Interviewer: The target is a zinc ribbon domain-containing protein from Lachnospiraceae: MIQYICKQCGAQLELSNAGGLRCPYCGARAFLSDAELKGNAEFRKKLLSYYKAKADAKEQDYSGDTLFETNGSVSYRMQNGKTLTLSYMDRYSYPELVCYLCLETVVYVFDREEGANAFLHGISKLAFPAADVKLVRCFPQLKSKIYLDEGKLCLVYIRKPYFYPAEVFAPFASEHLAWVISRMENICCALEYSGLEHGNMTAESLFINPMTHEGMLFGDWRAVKKKESKRDLRDLREAAKSVAKDVHHPRELETFLQSEPAADAYADFAAWDQVIEIGFGGHHFTKMD

The starting design is a 63-residue minibinder: MDPETIRRLRRIIINLLVILQKAYKKARKAGDPELAKIVRELIIIALQELFDFYDDYGRDYRR

The two are predicted to dock like this:
Amino acid sequence: MIQYICKQCGAQLELSNAGGLRCPYCGARAFLSDAELKGNAEFRKKLLSYYKAKADAKEQDYSGDTLFETNGSVSYRMQNGKTLTLSYMDRYSYPELVCYLCLETVVYVFDREEGANAFLHGISKLAFPAADVKLVRCFPQLKSKIYLDEGKLCLVYIRKPYFYPAEVFAPFASEHLAWVISRMENICCALEYSGLEHGNMTAESLFINPMTHEGMLFGDWRAVKKKESKRDLRDLREAAKSVAKDVHHPRELETFLQSEPAADAYADFAAWDQVIEIGFGGHHFTKMD
Amino acid sequence: MDPETIRRLRRIIINLLVILQKAYKKARKAGDPELAKIVRELIIIALQELFDFYDDYGRDYRR
């Protein structure tokens, strides 16, 4: 295993099965350069195994999701006296909220019921004309609601197999960054249709499936509000920049990331589509190798 | 379908969305909620085509 030293605290960084570098002591994250990625045979082998298993599969299931790795466990007491135990790969902290990445679920545990109610209300503002509208698949689907002890409340959302926060695959080669940007533009168009601003679009809150090039927006839905700004389109650029570091990208892509967003998500997507045409010679998805 | 046709259709759908959003804003400014509703129905159809388009043509390319 290649060893890297945390620049903040001097501890050895660990390369996880998901391909990220994380300090076990201070929580700092590190991203590999293209040269480091080329030199990291273990990381590349795991990523290739992941792609091969999913590229050839006709049926998607969790048994083929070989990048998933249980790294921790936590238990909560439920109001009915039973214990809820979560086995998770990673966890994400928000004010009065912890989000757990589990094999079959994305689990939000709120310190107070009010936070969970605000979260549910935020998602409920999505305004699509029917439940079978394909846009719905980009947004969290509630599986269960669990009342915990001490006033806590747990919201359990479905994690489809192979979906991970985009940051797990960072840093991105340009072709992969391009389709991830396209998915963020798609999500922003769906939010525009509903007239909503999410306010928490990041490389951590955007989940992607590298085999299908699908995207799903998780993150913190408590602050969702009526769209009155270009915030999500600016956040799209910041998320893309955070996973683009230390990799050379076409000038047109770099210029787009520095640009002021267009007036709305549809116009911004049109601008992005021109970047694909000029910078990449057309739109071609590439599987992550 | 060949790559050039795919690219042209994608651009048509994206440009349609831009035009429909402008029409939506005009209908709202005019205070015509029935027209605005009709335009939104067209927008959602175009959005679904855009999502289908990326699902159908953009994800199965092989190197």
């Amino acid at each position: 295993m290649i060893q890297y030293i945390c620049k903040q605290c001097g501890a050895q960084l660990e390369l996880s099965n998901a391909g990220g570098l994380r300090c076990p002591y201070c929580g700092a994250r590190a991203f590999l350069s293209d040269a480091e990625l080329k030199g990291n045979a273990e990381f590349r082998k795991k990523l290739l195994s992941y792609y091969k298993a999913k590229a050839d599969a006709k049926e998607q299931d969790y048994s083929g999701d070989t990048l998933f790795e249980t790294n921790g466990s936590v238990s909560y007491r439920m109001q009915n006296g039973k214990t809820l135990t979560l086995s998770y790969m990673d966890r994400y902290s928000y004010p009065e909220l912890v989000c757990y990445l589990c094999l079959e679920t994305v689990v939000y545990v709120f310190d107070r019921e009010e936070g969970a109610n605000a979260f549910l209300h935020g998602i409920s503002k999505l305004a699509f004309p029917a439940a079978d509208v394909k846009l719905v698949r980009c947004f969290p689907q509630l599986k269960s609601k669990i009342y915990l002890d001490e006033g806590k409340l747990c919201l359990v959302y479905i994690r489809k197999p192979y979906f991970y926060p985009a940051e797990v695959f960072a840093p991105f080669a340009s072709e992969h960054l391009a389709w991830v940007i396209s998915r963020m533009e798609n999500i922003c168009c769906a939010l525009e249709y509903s007239g909503l601003e999410h306010g928490n679009m990041t490389a951590e809150s955007l989940f992607i499936n590298p085999m299908t090039h699908e995207g799903m927006l998780f993150g913190d839905w408590r602050a969702v509000k009526k769209k009155e700004s270009k915030r999500d389109l600016r956040d799209l650029r910041e998320a893309a920049k955070s996973v683009a570091k230390d990799v050379h990208h076409p000038r047109e892509l770099e210029t787009f990331l520095q640009s002021e967003p267009a007036a709305d998500a549809y116009a911004d997507f049109a601008a992005w589509d021109q970047v694909i045409e000029i910078g990449f010679g057309g739109h071609h998805f590439t599987k992550m190798d | 379908m060949d790559p050039e046709t795919i690219r042209r259709l994608r651009r048509i759908i994206i440009n349609l969305l831009v035009i429909l959003q402008k029409a939506y804003k005009k209908a709202r400014k005019a205070g015509d909620p029935e027209l605005a509703k009709i335009v939104r129905e067209l927008i959602i159809i175009a959005l679904q085509e855009l999502f289908d388009f990326y699902d159908d043509y953009g994800r199965d390319y092989r190197r």

Where do they meet?

Designer: The binder's first helix lies along target Y266, F269 and A270, with salt bridges to D264, D273 and E277. Its second helix covers target L135, C138, N186 and Y193, and a tail follows. All structures and binding outcomes here are computed, not measured.

Interviewer: With that design as the reference, what does Y61G do?

Designer: Predicted binding is unchanged. Removing this tail ring gives up its contact with target H284, which appears dispensable. The reference stays.

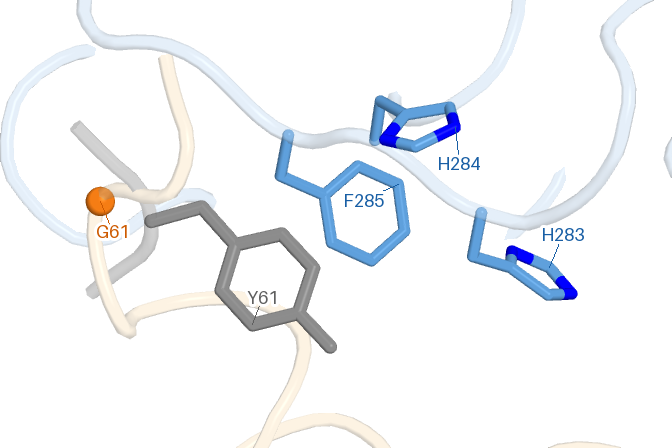
Y61G beside target H283, H284 and F285, with the old side chain gray, the new one orange and target residues blue. Throughout, dashed lines are the polar contacts of just the one model drawn; the text follows the consensus of the predictions, so the two can differ.

Interviewer: And R59P/Y61G together?

Designer: Again, predicted binding holds level. Binder R59 only grazes target H213 and F285, whereas proline rests against W179 and F285. The H284 contact goes, and the pair is not kept.

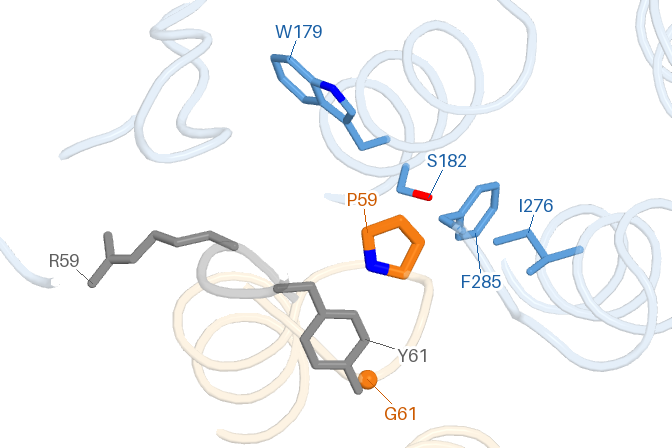
R59P/Y61G near target W179 and F285, with the old binder laid onto the new pose.

Interviewer: What about L17N, in the first helix?

Designer: It reduces predicted binding. Asparagine still touches target Y266, but a polar amide probably suits that aromatic face less well than leucine does.

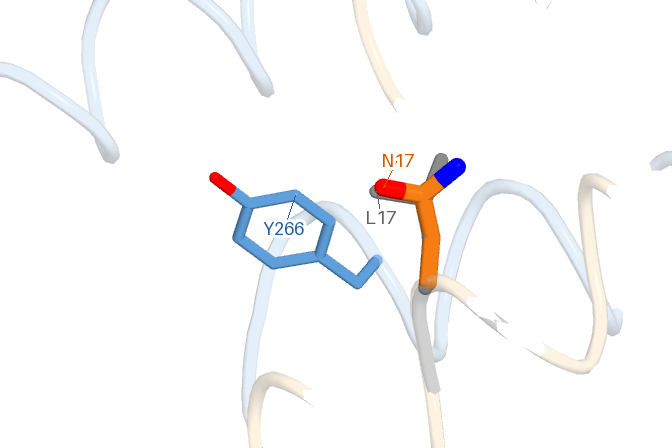
L17N beside target Y266, with the old binder laid onto the new pose.

Interviewer: How does R63F fare at the tail's tip?

Designer: Predicted binding improves, making this the reference. The arginine hardly reaches target D289. With the binder repositioned, phenylalanine lies against target I276 and F285, and its backbone hydrogen-bonds to R183. The ring plausibly offers that hydrophobic patch a better partner.

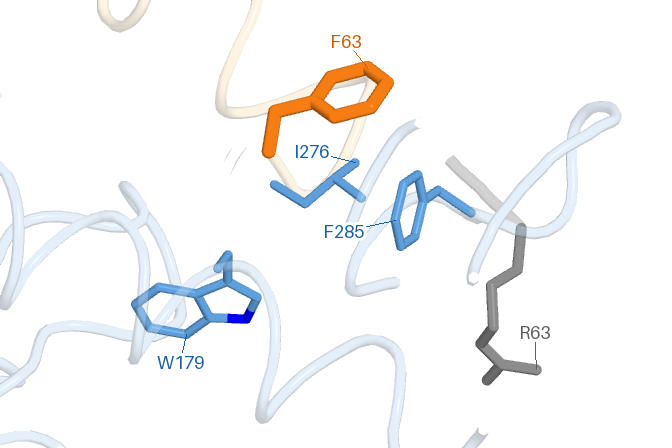
R63F near target W179, I276 and F285, with the old binder laid onto the new pose.

Interviewer: What happens with I44G/R59P?

Designer: The pair improves predicted binding and joins the reference. Glycine largely gives up the isoleucine's contacts with target P129 and Y193, while position 59 moves from target T212 to L48 and H213. Proline may stiffen the tail, and glycine may let the helix resettle, but neither can be credited alone.

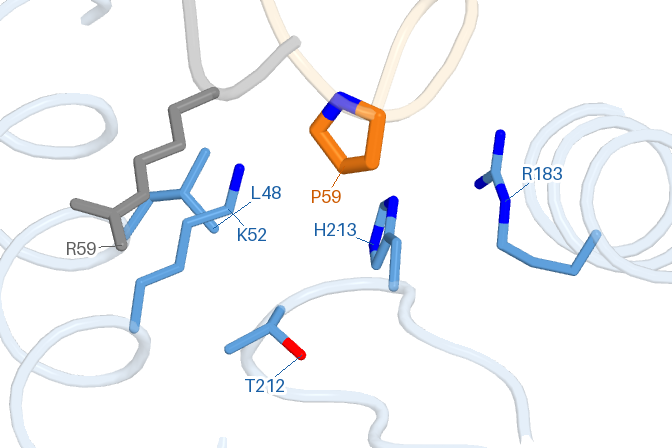
R59P near target L48, T212 and H213, with the old binder laid onto the new pose.

Interviewer: Does Q21F make a difference?

Designer: Predicted binding is about the same, so glutamine stays. The ring keeps contact with target D264 and Y266 and touches E192, but loses the hydrogen bond to it, perhaps an even trade.

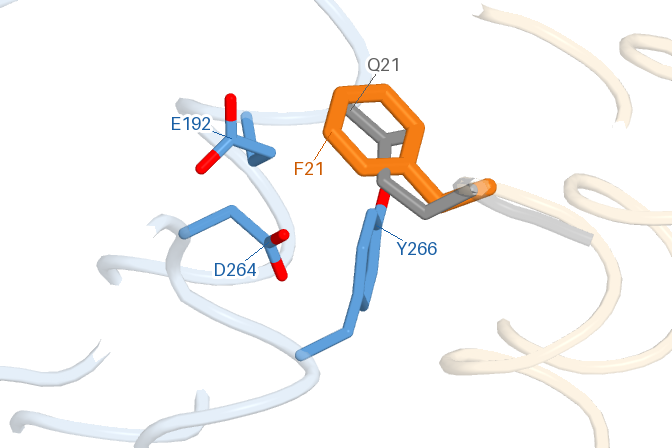
Q21F among target E192, D264 and Y266.

Interviewer: And R11Y?

Designer: That leaves predicted binding, and the reference, unchanged. Tyrosine forfeits the salt bridge to target D273 and the hydrogen bond to Q274. Binder R10 gains a bridge to target E277, which may compensate.

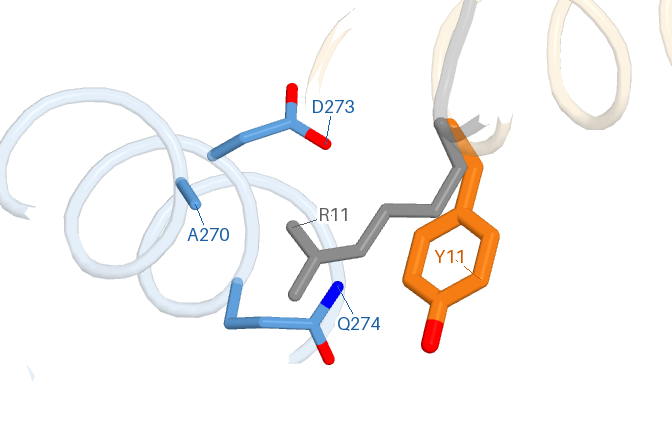
R11Y near target A270, D273 and Q274.

Interviewer: What comes of R11A/L50D?

Designer: Predicted binding drops. Alanine loses the same polar links, and aspartate replaces leucine against target F269. Since losing R11 was tolerated with tyrosine, a charge on that hydrophobic surface is the likelier culprit, though this round cannot separate them.

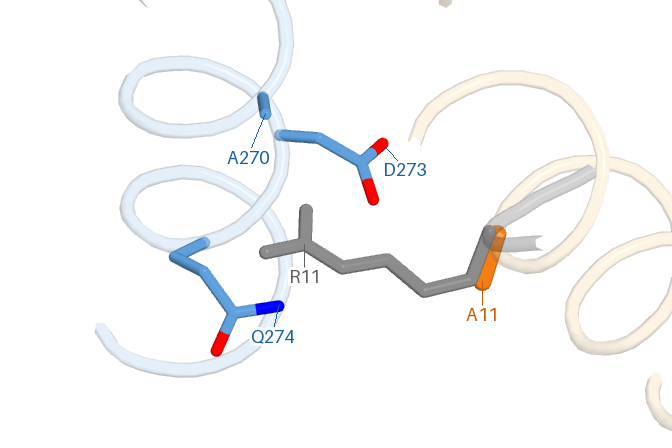
R11A near target A270, D273 and Q274.

Interviewer: Back in the tail, what about Y61D?

Designer: There is no real change in predicted binding, and it is not adopted. The tyrosine now only brushes target H283. Aspartate adds a salt bridge to target R183 and a backbone hydrogen bond to H213, but binder D55 comes near target D56, a possibly offsetting repulsion.

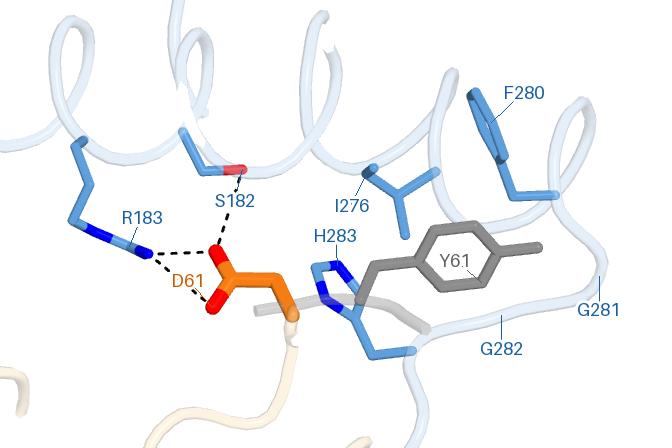
Y61D near target S182, R183 and H283.

Interviewer: How does Y54N turn out?

Designer: Predicted binding is improved, and N54 enters the reference. The tyrosine skims target R183, and asparagine merely skims N186. As the binder resettles, its L47 reaches target L135, and its F51 reaches K134 and C138. A smaller side chain may ease the fit, but those gains also appear with Q21F and R11A/L50D, so they do not fully explain the result.

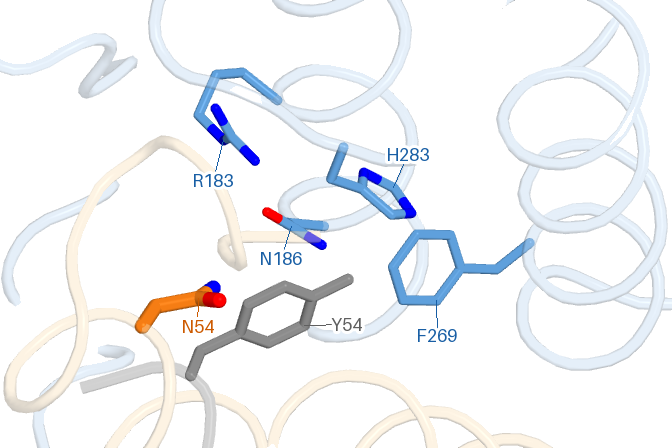
Y54N near target R183, N186 and F269.

Interviewer: What does F51L do?

Designer: It sharply reduces predicted binding. The phenylalanine spans target K134, L135, C138 and N186, while leucine retains only L135. Hydrophobic character alone seems insufficient without the ring's reach and flat shape.

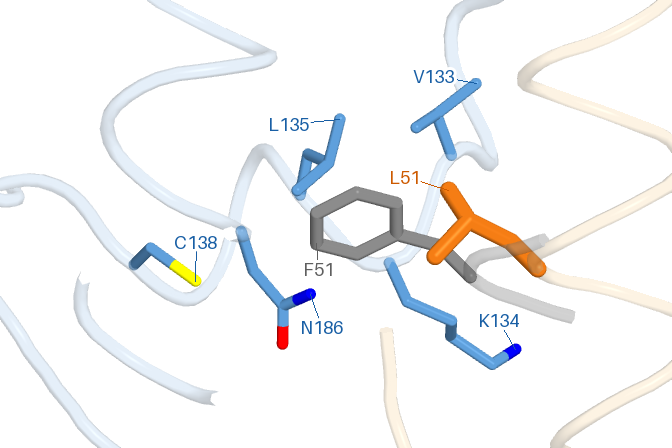
F51L among target K134, L135, C138 and N186.

Interviewer: And the conservative pair V18I/R62K?

Designer: Predicted binding is reduced. Isoleucine keeps target Y266 and adds A267, while lysine loses the arginine's faint contacts with target H213 and H283. Binder R11 also stops leaning on target E277. These small differences offer no clear explanation.

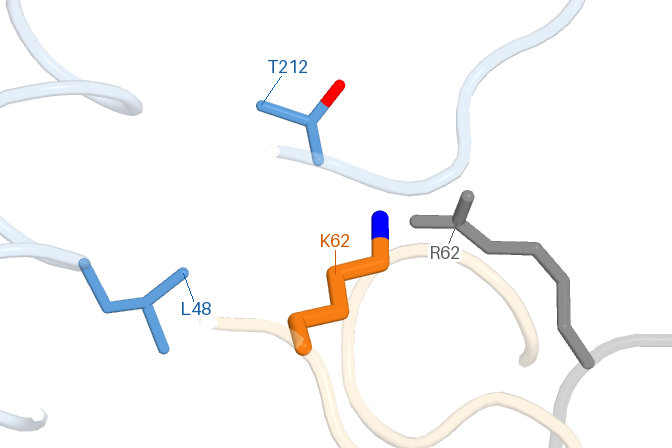
R62K near target L48 and T212, with the old binder laid onto the new pose.

Interviewer: What about K26A?

Designer: Predicted binding stays level. Neither lysine nor alanine makes lasting contact with the target, so little is at stake, and the reference stands.

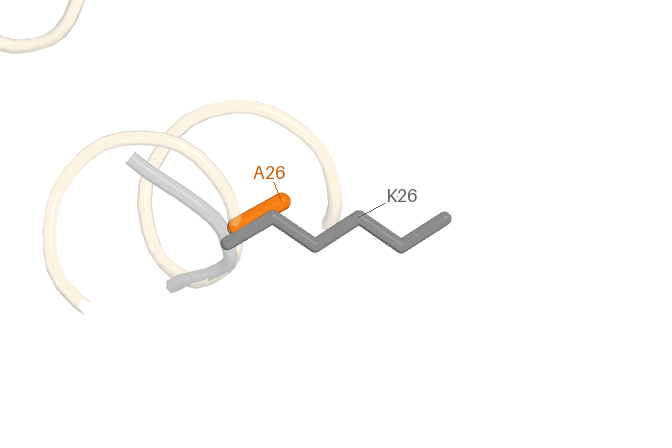
K26A, with no target residue close enough to be drawn.

Interviewer: What follows from G44L/G58W?

Designer: A reduction in predicted binding. Both fill space left by glycine: leucine meets target P129 and Y193, and tryptophan meets H283 and F285. However, the binder moves, and its D55 loses a salt bridge to target K134. Either bulky residue might disturb the fit.

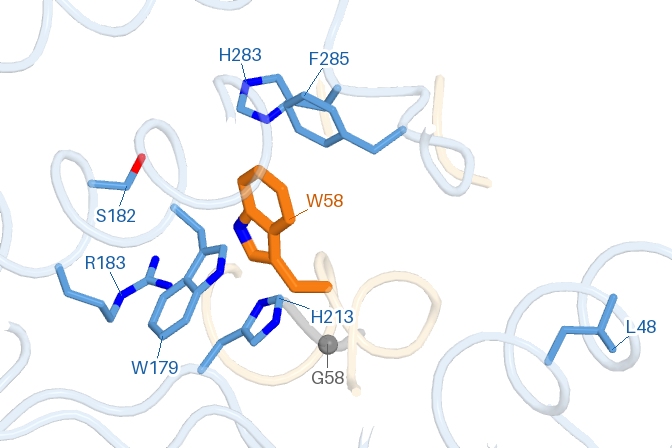
G58W near target W179, H283 and F285.

Interviewer: How about I14E/F63M?

Designer: Together they reduce predicted binding. The isoleucine covers target F269, A270 and D273; glutamate loses A270 and brings negative charge beside D273. F63 by now only grazes the target, and methionine engages more of it, including I276 and F280. Repulsion at position 14 is the more plausible cause, though it is not isolated.

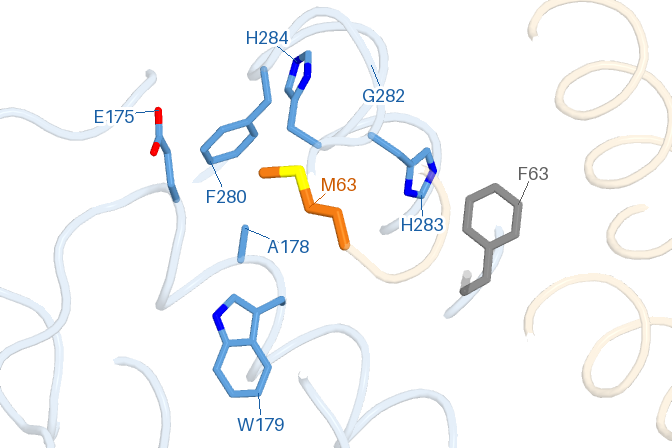
F63M near target E175, F280 and H283, with the old binder laid onto the new pose.

Interviewer: And L17Y/K25R?

Designer: Predicted binding is greatly reduced, and the binder can no longer be placed reliably. In the reference, its L17 rests on target Y266 and its K25 pairs with D264. Arginine preserves the charge, so crowding by tyrosine is a reasonable guess, but there are no trustworthy new contacts to check.

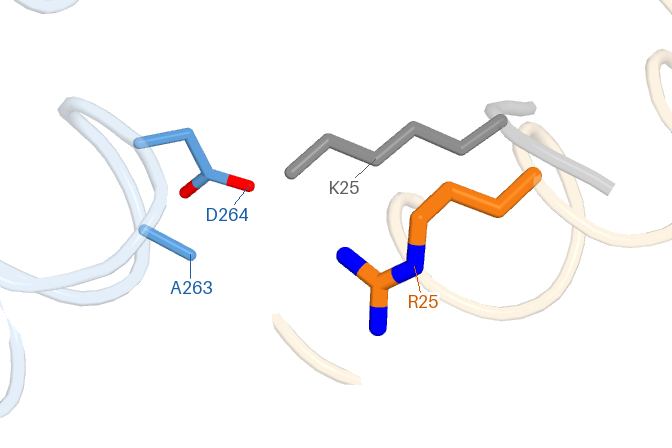
K25R near target A263 and D264.

Interviewer: What does F51Y do?

Designer: Predicted binding falls, though less than with leucine. Tyrosine keeps the ring's contacts and adds a hydrogen bond to the backbone of target N186. Burying a hydroxyl may cost more than that bond returns.

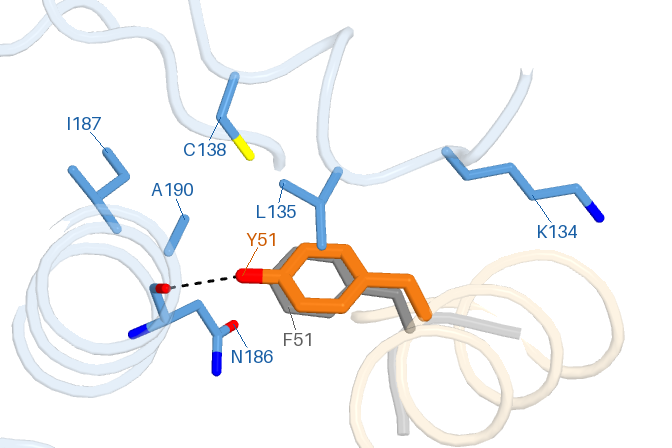
F51Y among target K134, L135, C138 and N186.

Interviewer: Which design is best overall?

Designer: The one carrying I44G/Y54N/R59P/R63F, with a confidently modelled interface and predicted binding far better than at the start: MDPETIRRLRRIIINLLVILQKAYKKARKAGDPELAKIVRELIGIALQELFDFNDDYGPDYRF

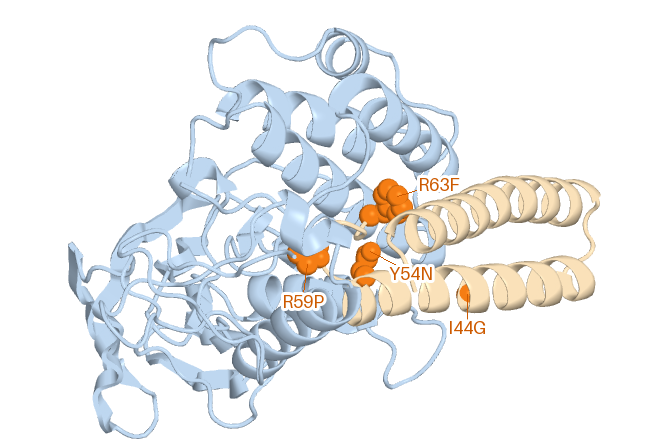
The final complex, target pale blue and binder pale orange, with side chains that differ from the start as orange spheres.

Interviewer: So what does this target want from a binder?

Designer: The predictions most clearly favor phenylalanine at binder position 51, against target L135 and C138, and leucine at 17, against Y266. Binder I14, V18, L47 and L50 extend that hydrophobic surface. Around it, binder R7, R11 and K25 pair with target acids, and D52 and D55 with target bases, although R11 can be replaced.

They also favor asparagine over tyrosine at 54, a hydrophobic residue at 63, and glycine at 44 together with proline at 59. Positions 21, 26 and 61 tolerate the substitutions tried. Avoid shrinking F51 or giving it a hydroxyl, and avoid a polar residue at 17. On evidence from paired substitutions only, be wary of acids at 14 and 50 and of added bulk at 17, 44 and 58.